Substitutions in a minibinder against a Leptolinea FCP1 homology domain-containing protein

Target sequence: MNYLMIRQKIDQFNSNGGNSPDPSHPRILIFTEGTVLGYRHWWEFFQVKNYVPIGRCVEKILGWEKQGAQIVYLTSCRKQADVAAIRDILVGAGFPGCCLYYRGQNEEYHYIAEQIVPDVLIEDDCRSIGGRRNWTITYIQPEIKERIHSIVVPEFHGIDHLPADLSALLT

Starting binder sequence: MSLPEVEAAMRLVVSTFTSEDEADDFLRRAVRFRHANGGEPPDEFFEFAREEYQAARERIRRRERR

Predicted complex (target, then binder):
Amino acid sequence: MNYLMIRQKIDQFNSNGGNSPDPSHPRILIFTEGTVLGYRHWWEFFQVKNYVPIGRCVEKILGWEKQGAQIVYLTSCRKQADVAAIRDILVGAGFPGCCLYYRGQNEEYHYIAEQIVPDVLIEDDCRSIGGRRNWTITYIQPEIKERIHSIVVPEFHGIDHLPADLSALLT
Amino acid sequence: MSLPEVEAAMRLVVSTFTSEDEADDFLRRAVRFRHANGGEPPDEFFEFAREEYQAARERIRRRERR
Repeated sequence: MNYLMIRQKIDQFNSNGGNSPDPSHPRILIFTEGTVLGYRHWWEFFQVKNYVPIGRCVEKILGWEKQGAQIVYLTSCRKQADVAAIRDILVGAGFPGCCLYYRGQNEEYHYIAEQIVPDVLIEDDCRSIGGRRNWTITYIQPEIKERIHSIVVPEFHGIDHLPADLSALLT
Repeated sequence: MSLPEVEAAMRLVVSTFTSEDEADDFLRRAVRFRHANGGEPPDEFFEFAREEYQAARERIRRRERR
């Protein structure tokens, strides 16, 4: 049974400057809404509880975890009830990983990403709402950004096209 | 569901928003979904969603001033 912890704040998540110190266990930070969660029907968008996995993303991420990846998620939701709904969707659908992060008051996505300093950051391109000005990687400090492999997928396209092999994902 | 039924359900959900962030997030979701869905839903539906967003935002700003 997978038990995904909801986290707002990162305390000592990466004591060695963010990235995983073990290259055989790379950390992957994956955004949820628009990247691996979407909607079935056009009338469902106004309720968070209606999100569903896109394509076969759960199998893909499970494969990365079995190869040693540490999976963490970041939701766009801010309200506790909505974040809990996203957590329940992830758990119910079988998403692996330890943690679901969300922004607190006056926080930006890149604040959280800069504390995690993942080896891989997976987010969608937000094309409909402004594109790269909404990418988290755009705002990460240069010194930290150079340590992150950034992957940007088309909005609501999912991640099925990404490599199943973890070593290929890292390059 | 018929369009009037979807609009009534949407209005009910939007009526529960208590912060401008909730309203802004709702509009962002509407825009993102419309784009991803290739414009399949009627334009009138998304205009309705924009109107509900504006009403919610104004309602919230008025309440915060009191």

All structures and binding outcomes here were predicted by computation, and none was measured.

The first step combined M1V and N37Q in the starting design, which served as the template. Binder Met1 and Asn37, both in loops, only grazed target Trp43 and Trp42, respectively. The variant was predicted to bind on par with the template, which was kept. Val1 packed against target Trp43, while Gln37 found no steady partner.

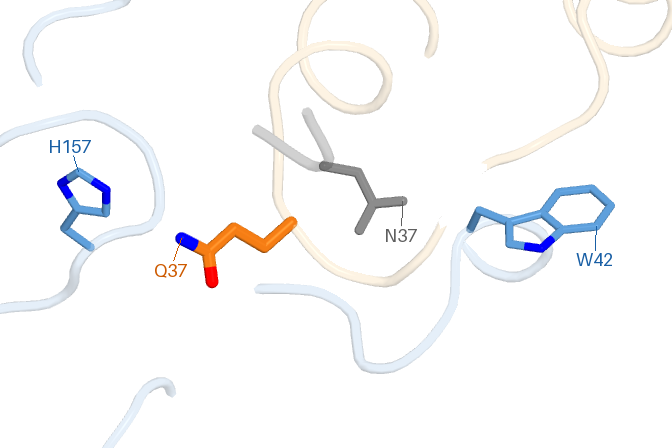
N37Q near target Trp42 and His157, with the old side chain in gray, the new one in orange and target residues in blue. Dashes in these pictures mark polar contacts in a single prediction; only those that persist from model to model count as bonds in the text.

Step 2 was R32P, in helix 2. Binder Arg32 formed salt bridges with target Asp124 and Glu155 and lay against Ile129, Glu155 and Phe156. The substitution lowered predicted affinity and was dropped. No reliable pose emerged. Proline removed the positive charge and may also have distorted the helix.

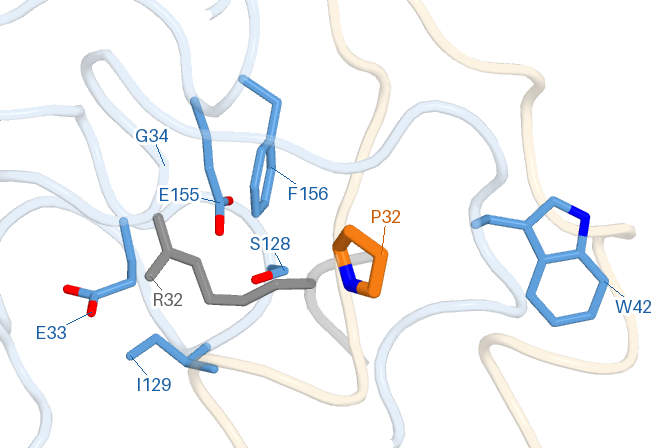
R32P with target Glu33, Gly34, Trp42, Ser128, Ile129, Glu155 and Phe156.

Step 3 combined D21E, R32S, A36G and P42A. Binder Asp21 brushed target Arg78, Arg32 held its salt bridges, Ala36 rested on target Phe156, and Pro42 on target Trp42. The modelled complex was less tight than the template's, so the set was discarded. The pose was uncertain. Losing the arginine was a plausible cause, though the other substitutions could have contributed.

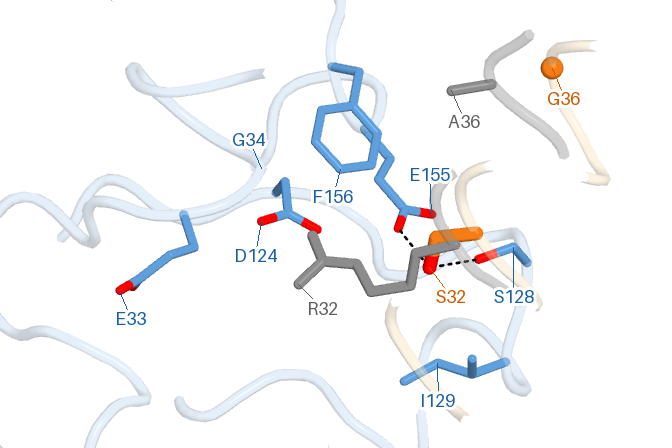
R32S and A36G with target Glu33, Gly34, Asp124, Ser128, Ile129, Glu155 and Phe156.

Step 4 paired A9S with R32D. Binder Ala9, in helix 1, sat against target Phe46, and Arg32 faced the target's acidic patch. The pair severely hurt computed binding and was not kept. Again no dependable pose was found. Aspartate would probably be repelled by target Asp124 and Glu155, and serine may have suited the aromatic contact less well than alanine.

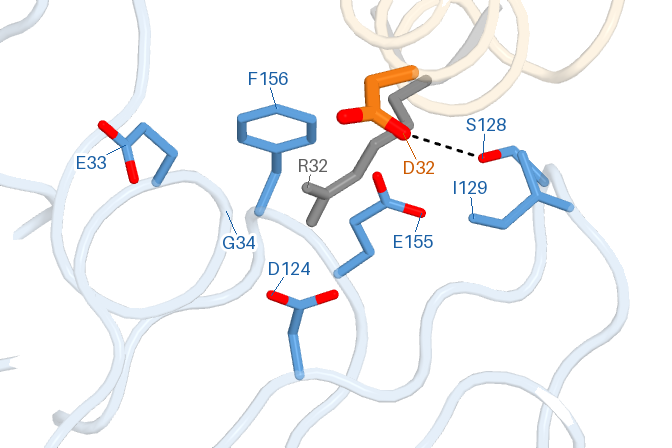
R32D with target Glu33, Gly34, Asp124, Ser128, Ile129, Glu155 and Phe156.

Step 5 introduced R28H and R29E in helix 2. Binder Arg28 skimmed target Ile129, and Arg29 hydrogen-bonded to the backbone of target Phe45. The variant was expected to bind about equally well, and the template stood. His28 packed on target Ile129 and Glu29 hydrogen-bonded to target Tyr51. Binder Thr16 and Asp21 gained hydrogen bonds to target Lys79 and the Asn106 backbone, respectively, while binder Val13 left target Gln47. Neither arginine appeared essential.

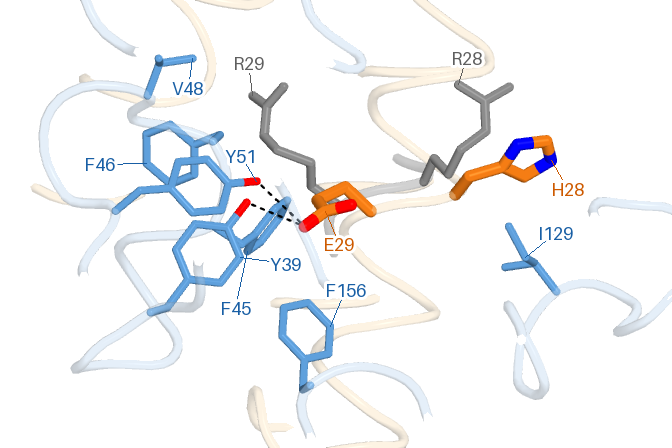
R29E and R28H with target Tyr39, Phe45, Phe46, Val48, Tyr51, Ile129 and Phe156.

Step 6 was R32Q alone, replacing the binder's partner for target Asp124 and Glu155. There was reason to expect weaker binding, and it was rejected. The binder could not be placed with confidence. Glutamine is polar and helix-friendly but neutral, so the positive charge and reach of arginine probably mattered in themselves.

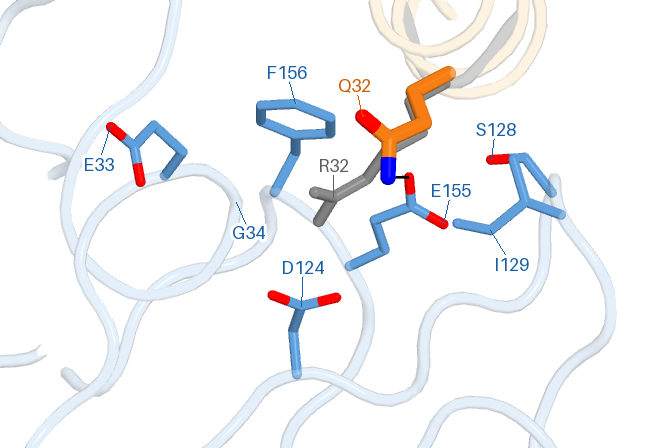
R32Q with target Glu33, Gly34, Asp124, Ser128, Ile129, Glu155 and Phe156.

Step 7 was F33V, in helix 2, where binder Phe33 lay among target Tyr39, His41, Trp42 and Phe45. The variant was predicted to bind more strongly and became the template. Val33 kept those neighbors except His41, and binder Arg29 now packed on target Phe45. A compact hydrophobic side chain may have let the helix settle more comfortably against the target's rings.

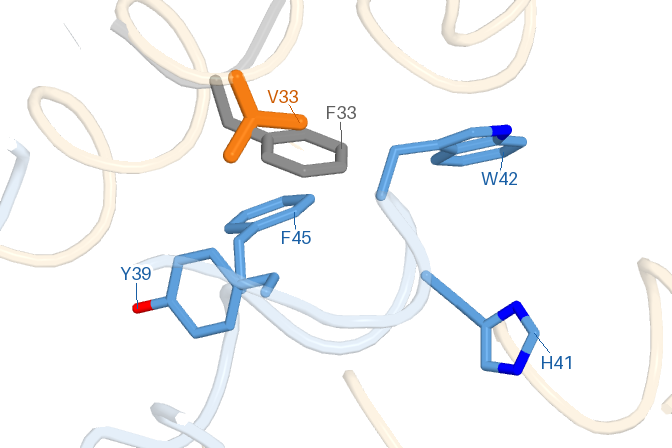
F33V with target Tyr39, His41, Trp42 and Phe45.

Step 8 was V13L, in helix 1, where binder Val13 touched target Phe46 and Gln47. It reduced modelled affinity and was set aside. Leu13 retained target Phe46 but lost Gln47, suggesting that its shape fitted this spot less well.

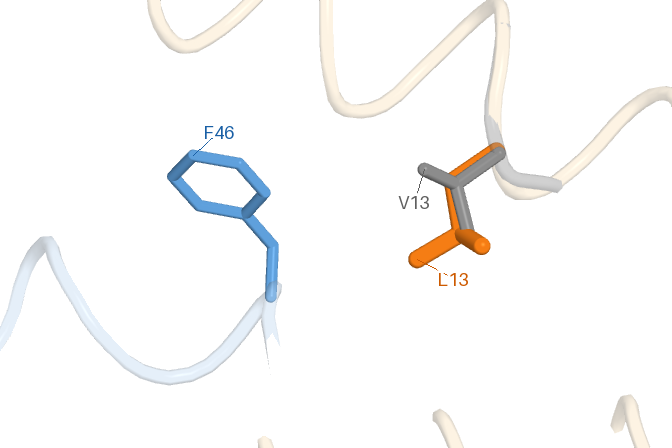
V13L beside target Phe46, with the old binder laid onto the new pose.

Step 9 was V33I, at the binder valine lying against target Tyr39, Trp42 and Phe45. The complex was computed to be about as tight as the template's, so valine stayed. Ile33 met the same residues, and the site apparently accepted either beta-branched side chain.

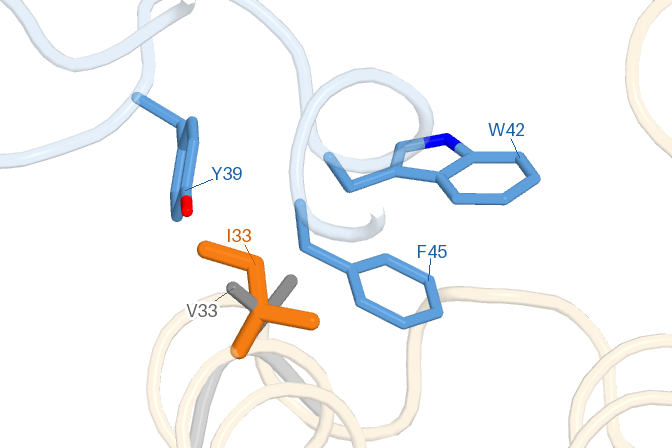
V33I with target Tyr39, Trp42 and Phe45.

Step 10 was N37A, in the loop after helix 2, where binder Asn37 by now packed on target Trp42. It greatly helped predicted binding and was carried into the template. Ala37 kept that contact, binder Phe46 also reached target Trp42, and binder Arg29 stopped packing on target Phe45. A methyl group probably suited the indole ring better than a polar amide, though the contacts did not fully explain so large a gain.

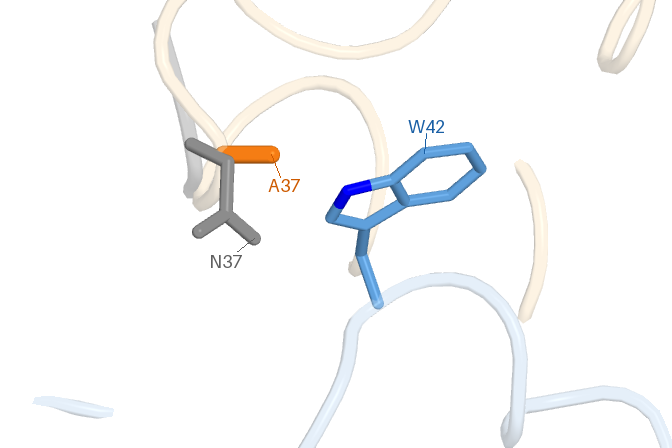
N37A beside target Trp42.

Step 11 paired V13H with H35S. Binder Val13 touched target Phe46 and Gln47, and His35, at the end of helix 2, lay against target Arg127 and Ser128. The variant was expected to bind worse and was not adopted. His13 kept the valine's contacts and added a hydrogen bond to the target Phe46 backbone, but Ser35 only grazed target Ser128. The lost packing may have outweighed the new bond.

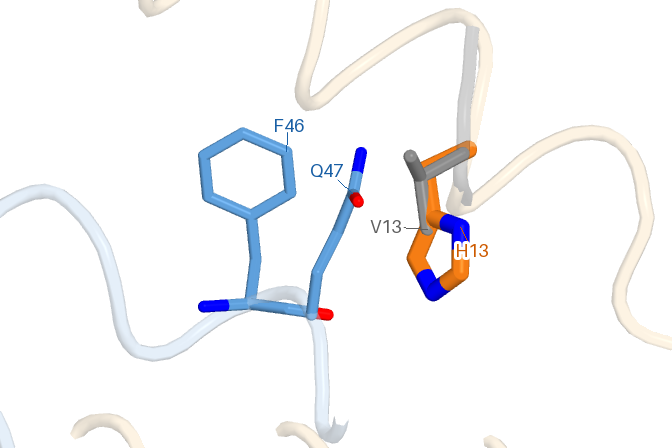
V13H with target Phe46 and Gln47.

Step 12 combined A9R, V31L, P41Q and F45R. Binder Ala9 touched target Phe46, Val31 touched target Ser128 and Ile129, and Pro41 touched target Trp42. Binder Phe45, in helix 3, nestled against target Trp42, Trp43 and Phe45. The predictions pointed to much weaker binding, and the set was discarded. Arg9 still met target Phe46, but Leu31 only brushed target Ser128, Gln41 had no steady contact, and Arg45 kept only target Trp42, which binder Pro42 left. Putting charged and polar groups on this aromatic surface was probably costly, though no substitution was tested alone.

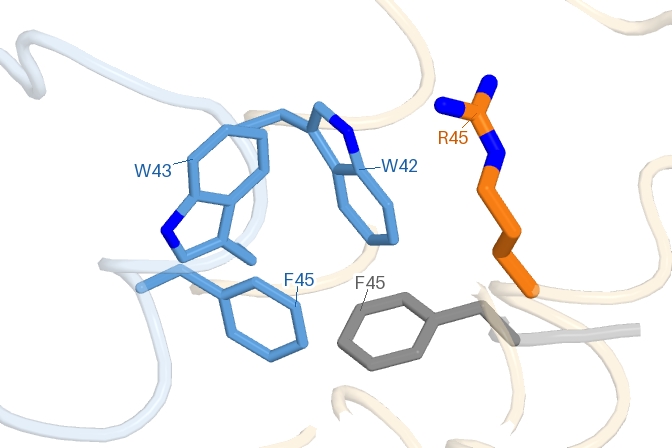
F45R with target Trp42, Trp43 and Phe45.

Step 13 combined L3F, D21Q, R28E and A36G. Binder Leu3 had no steady contact, Asp21 and Arg28 grazed target Arg78 and Ile129, respectively, and Ala36 rested on target Phe156. The variant showed stronger predicted binding and became the template. Phe3 packed on target Trp42 and Glu28 on target Ile129, while Gly36 only skimmed target Tyr39 and Phe156. Gln21 lay against target Arg78 and Gln105, hydrogen-bonding to Arg78 and the Asn106 backbone.

Elsewhere, binder Asp25 gained a salt bridge with target Arg78, and binder Met1 and Val6 met target Trp43 and Trp42, respectively. Binder Val13 left target Gln47, and binder Arg29 lost its hydrogen bonds to the target backbone. Better coverage of both the tryptophans and the polar loops may have explained the gain, which belonged to the whole set.

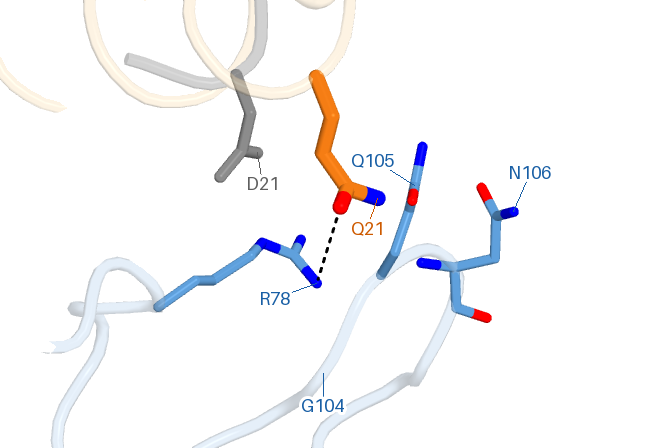
D21Q with target Arg78, Gly104, Gln105 and Asn106.

Step 14 combined V6A, V13H, Q21E and G38T. Binder Val6 touched target Trp42 and Trp43, Val13 touched target Phe46, Gln21 engaged target Arg78, Gln105 and Asn106, and Gly38 shared a backbone hydrogen bond with target Trp42. Together the substitutions sharply lowered computed affinity and were dropped. Ala6 made only glancing contact, and Thr38 lost the backbone bond. Glu21 traded the glutamine's network for a salt bridge with target Arg78, while His13 and binder Arg29 hydrogen-bonded to the target backbone. These polar gains apparently could not offset the losses, including those around the tryptophans.

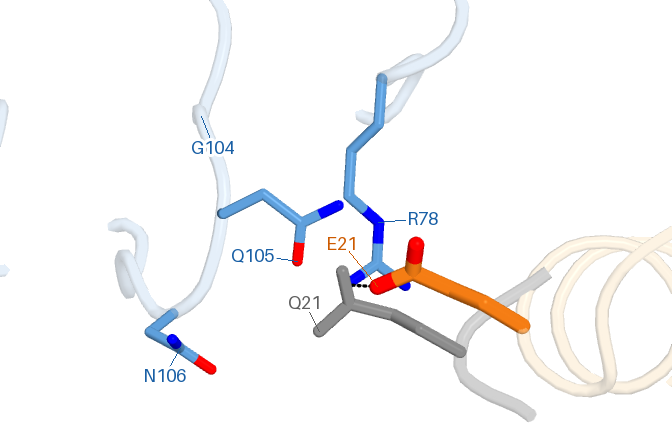
Q21E with target Arg78, Gly104, Gln105 and Asn106.

Step 15 paired F3L with Q21M. Binder Phe3 lay on target Trp42, and Gln21 hydrogen-bonded to target Arg78 and Asn106. The modelled complex was less tight, and the template was retained. Leu3 barely reached target Trp42, and Met21 kept only packing against target Arg78. Binder Val13 also left target Phe46. Methionine cannot reproduce an amide's hydrogen bonds, which may have accounted for part of the decline.

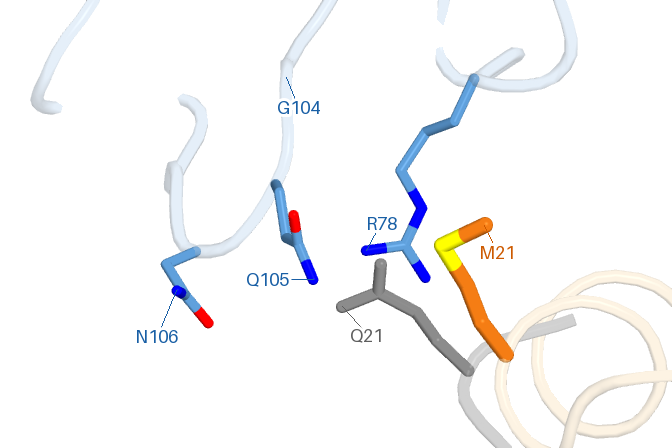
Q21M with target Arg78, Gly104, Gln105 and Asn106.

Step 16 applied V13H and H35S to the current template. Here binder Val13 touched only target Phe46, and His35 lay against target Arg127, Ser128 and Glu155. The pair helped predicted binding and was carried forward. His13 packed on target Phe46, Ser35 moved against target Glu155 and Phe156, and binder Ala37 gained target Tyr39 and Phe156. The same pair had been unfavorable in step 11, so its effect depended on the substitutions adopted in step 13. Perhaps binder Gly36 allowed this end of the helix to settle differently.

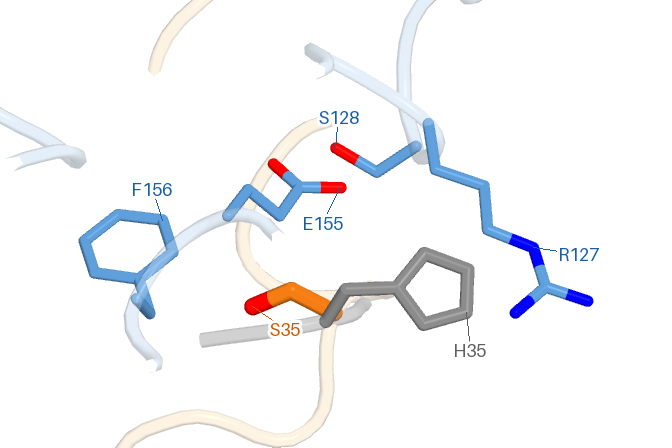
H35S with target Arg127, Ser128, Glu155 and Phe156.

Step 17 was F3M, at the helix 1 residue lying on target Trp42. The variant was expected to bind about equally, and phenylalanine stayed. Met3 only brushed the tryptophan, while binder Arg29 gained a hydrogen bond to target Ser76. The ring seemed dispensable here, hinting that position 21 mattered more in step 15.

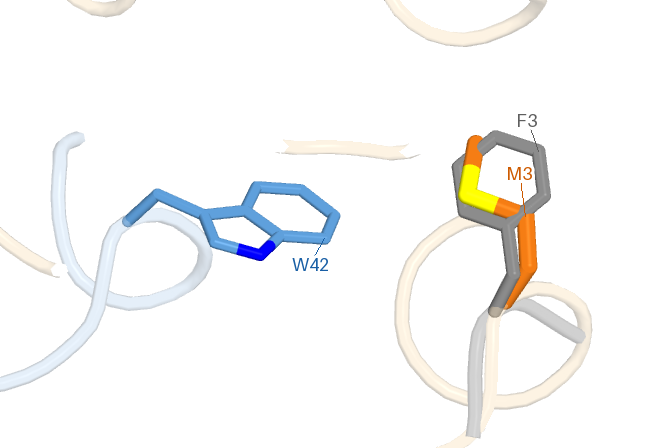
F3M beside target Trp42.

Step 18 paired the loop substitutions S19Q and P41V. Binder Ser19 grazed target Gln105, and Pro41 rested on target Trp42. There was reason to expect weaker binding, so both were rejected. Gln19 had no steady partner, and Val41 still touched target Trp42. However, binder Val6 left that tryptophan, and binder Ser35 shifted from target Glu155 and Phe156 to Ser128. Proline's rigidity may have helped position the loop.

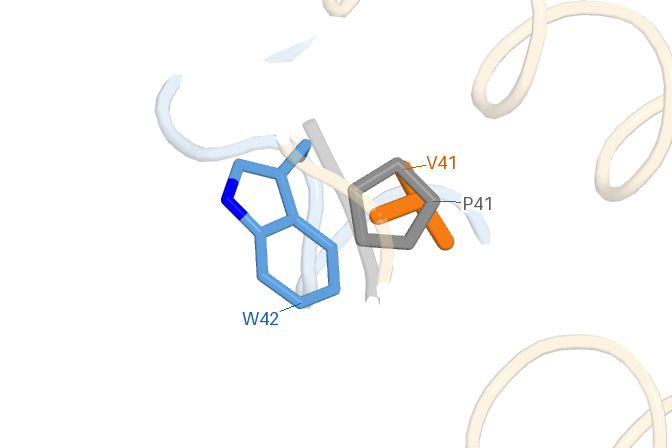
P41V beside target Trp42.

Step 19 was V33Y, where binder Val33 now touched target Trp42 and Phe45. The variant was predicted to bind far more weakly and was discarded. Tyr33 met the same residues, and binder Ser35 gained a hydrogen bond to target Glu155. However, binder Ala37 left target Phe156, and binder Glu40 lost its backbone hydrogen bond to target Trp42. The bulky ring probably displaced the neighboring loop, consistent with the earlier preference for valine over phenylalanine.

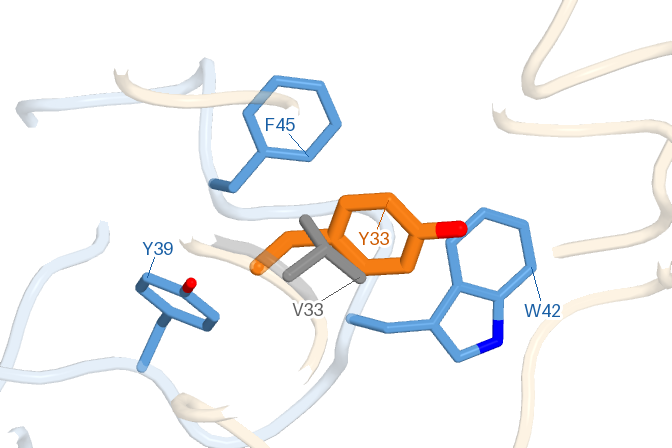
V33Y with target Tyr39, Trp42 and Phe45.

The best design was the template from step 16, carrying L3F, V13H, D21Q, R28E, F33V, H35S, A36G and N37A. It was predicted to bind far better than the start, with a confidently modelled interface.

Final binder sequence: MSFPEVEAAMRLHVSTFTSEQEADDFLERAVRVRSGAGGEPPDEFFEFAREEYQAARERIRRRERR

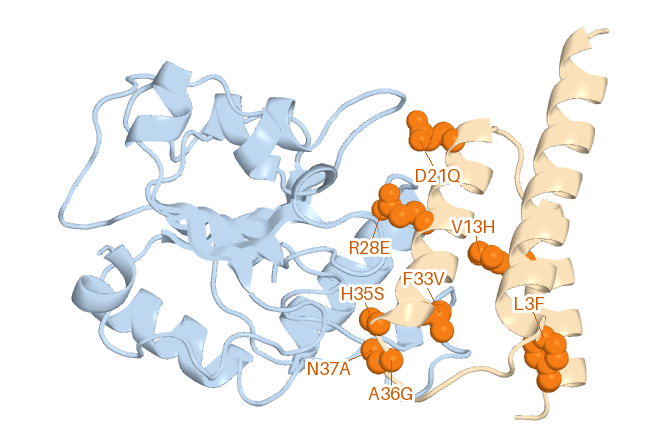
The final complex, with the target in pale blue, the binder in pale orange and side chains that differ from the start as orange spheres.

Overall, the predictions favored close, mostly nonpolar coverage of target Trp42, Trp43, Phe45 and Phe46, supplied by binder Phe3, Val6, Ala9, Met10, Phe26, Ala30 and Phe45. Single substitutions supported valine or isoleucine at binder position 33 and alanine at 37. The adjoining binder loop did well with Gly38 and Glu40 making backbone hydrogen bonds to target Trp42, and Pro41 and Pro42 packing against it.

They also favored arginine at binder position 32, facing target Asp124 and Glu155, as every variant without it fared worse. On less direct evidence, they favored binder Gln21 and Asp25 beside target Arg78, with binder Glu22 paired with target Lys79. Binder His13 and Ser35 helped as a pair only in the later template. The predictions argued against replacing binder Arg32, placing an aromatic ring at binder position 33 or leucine at 13, and trading packing on the target's aromatic loop for charged or polar side chains.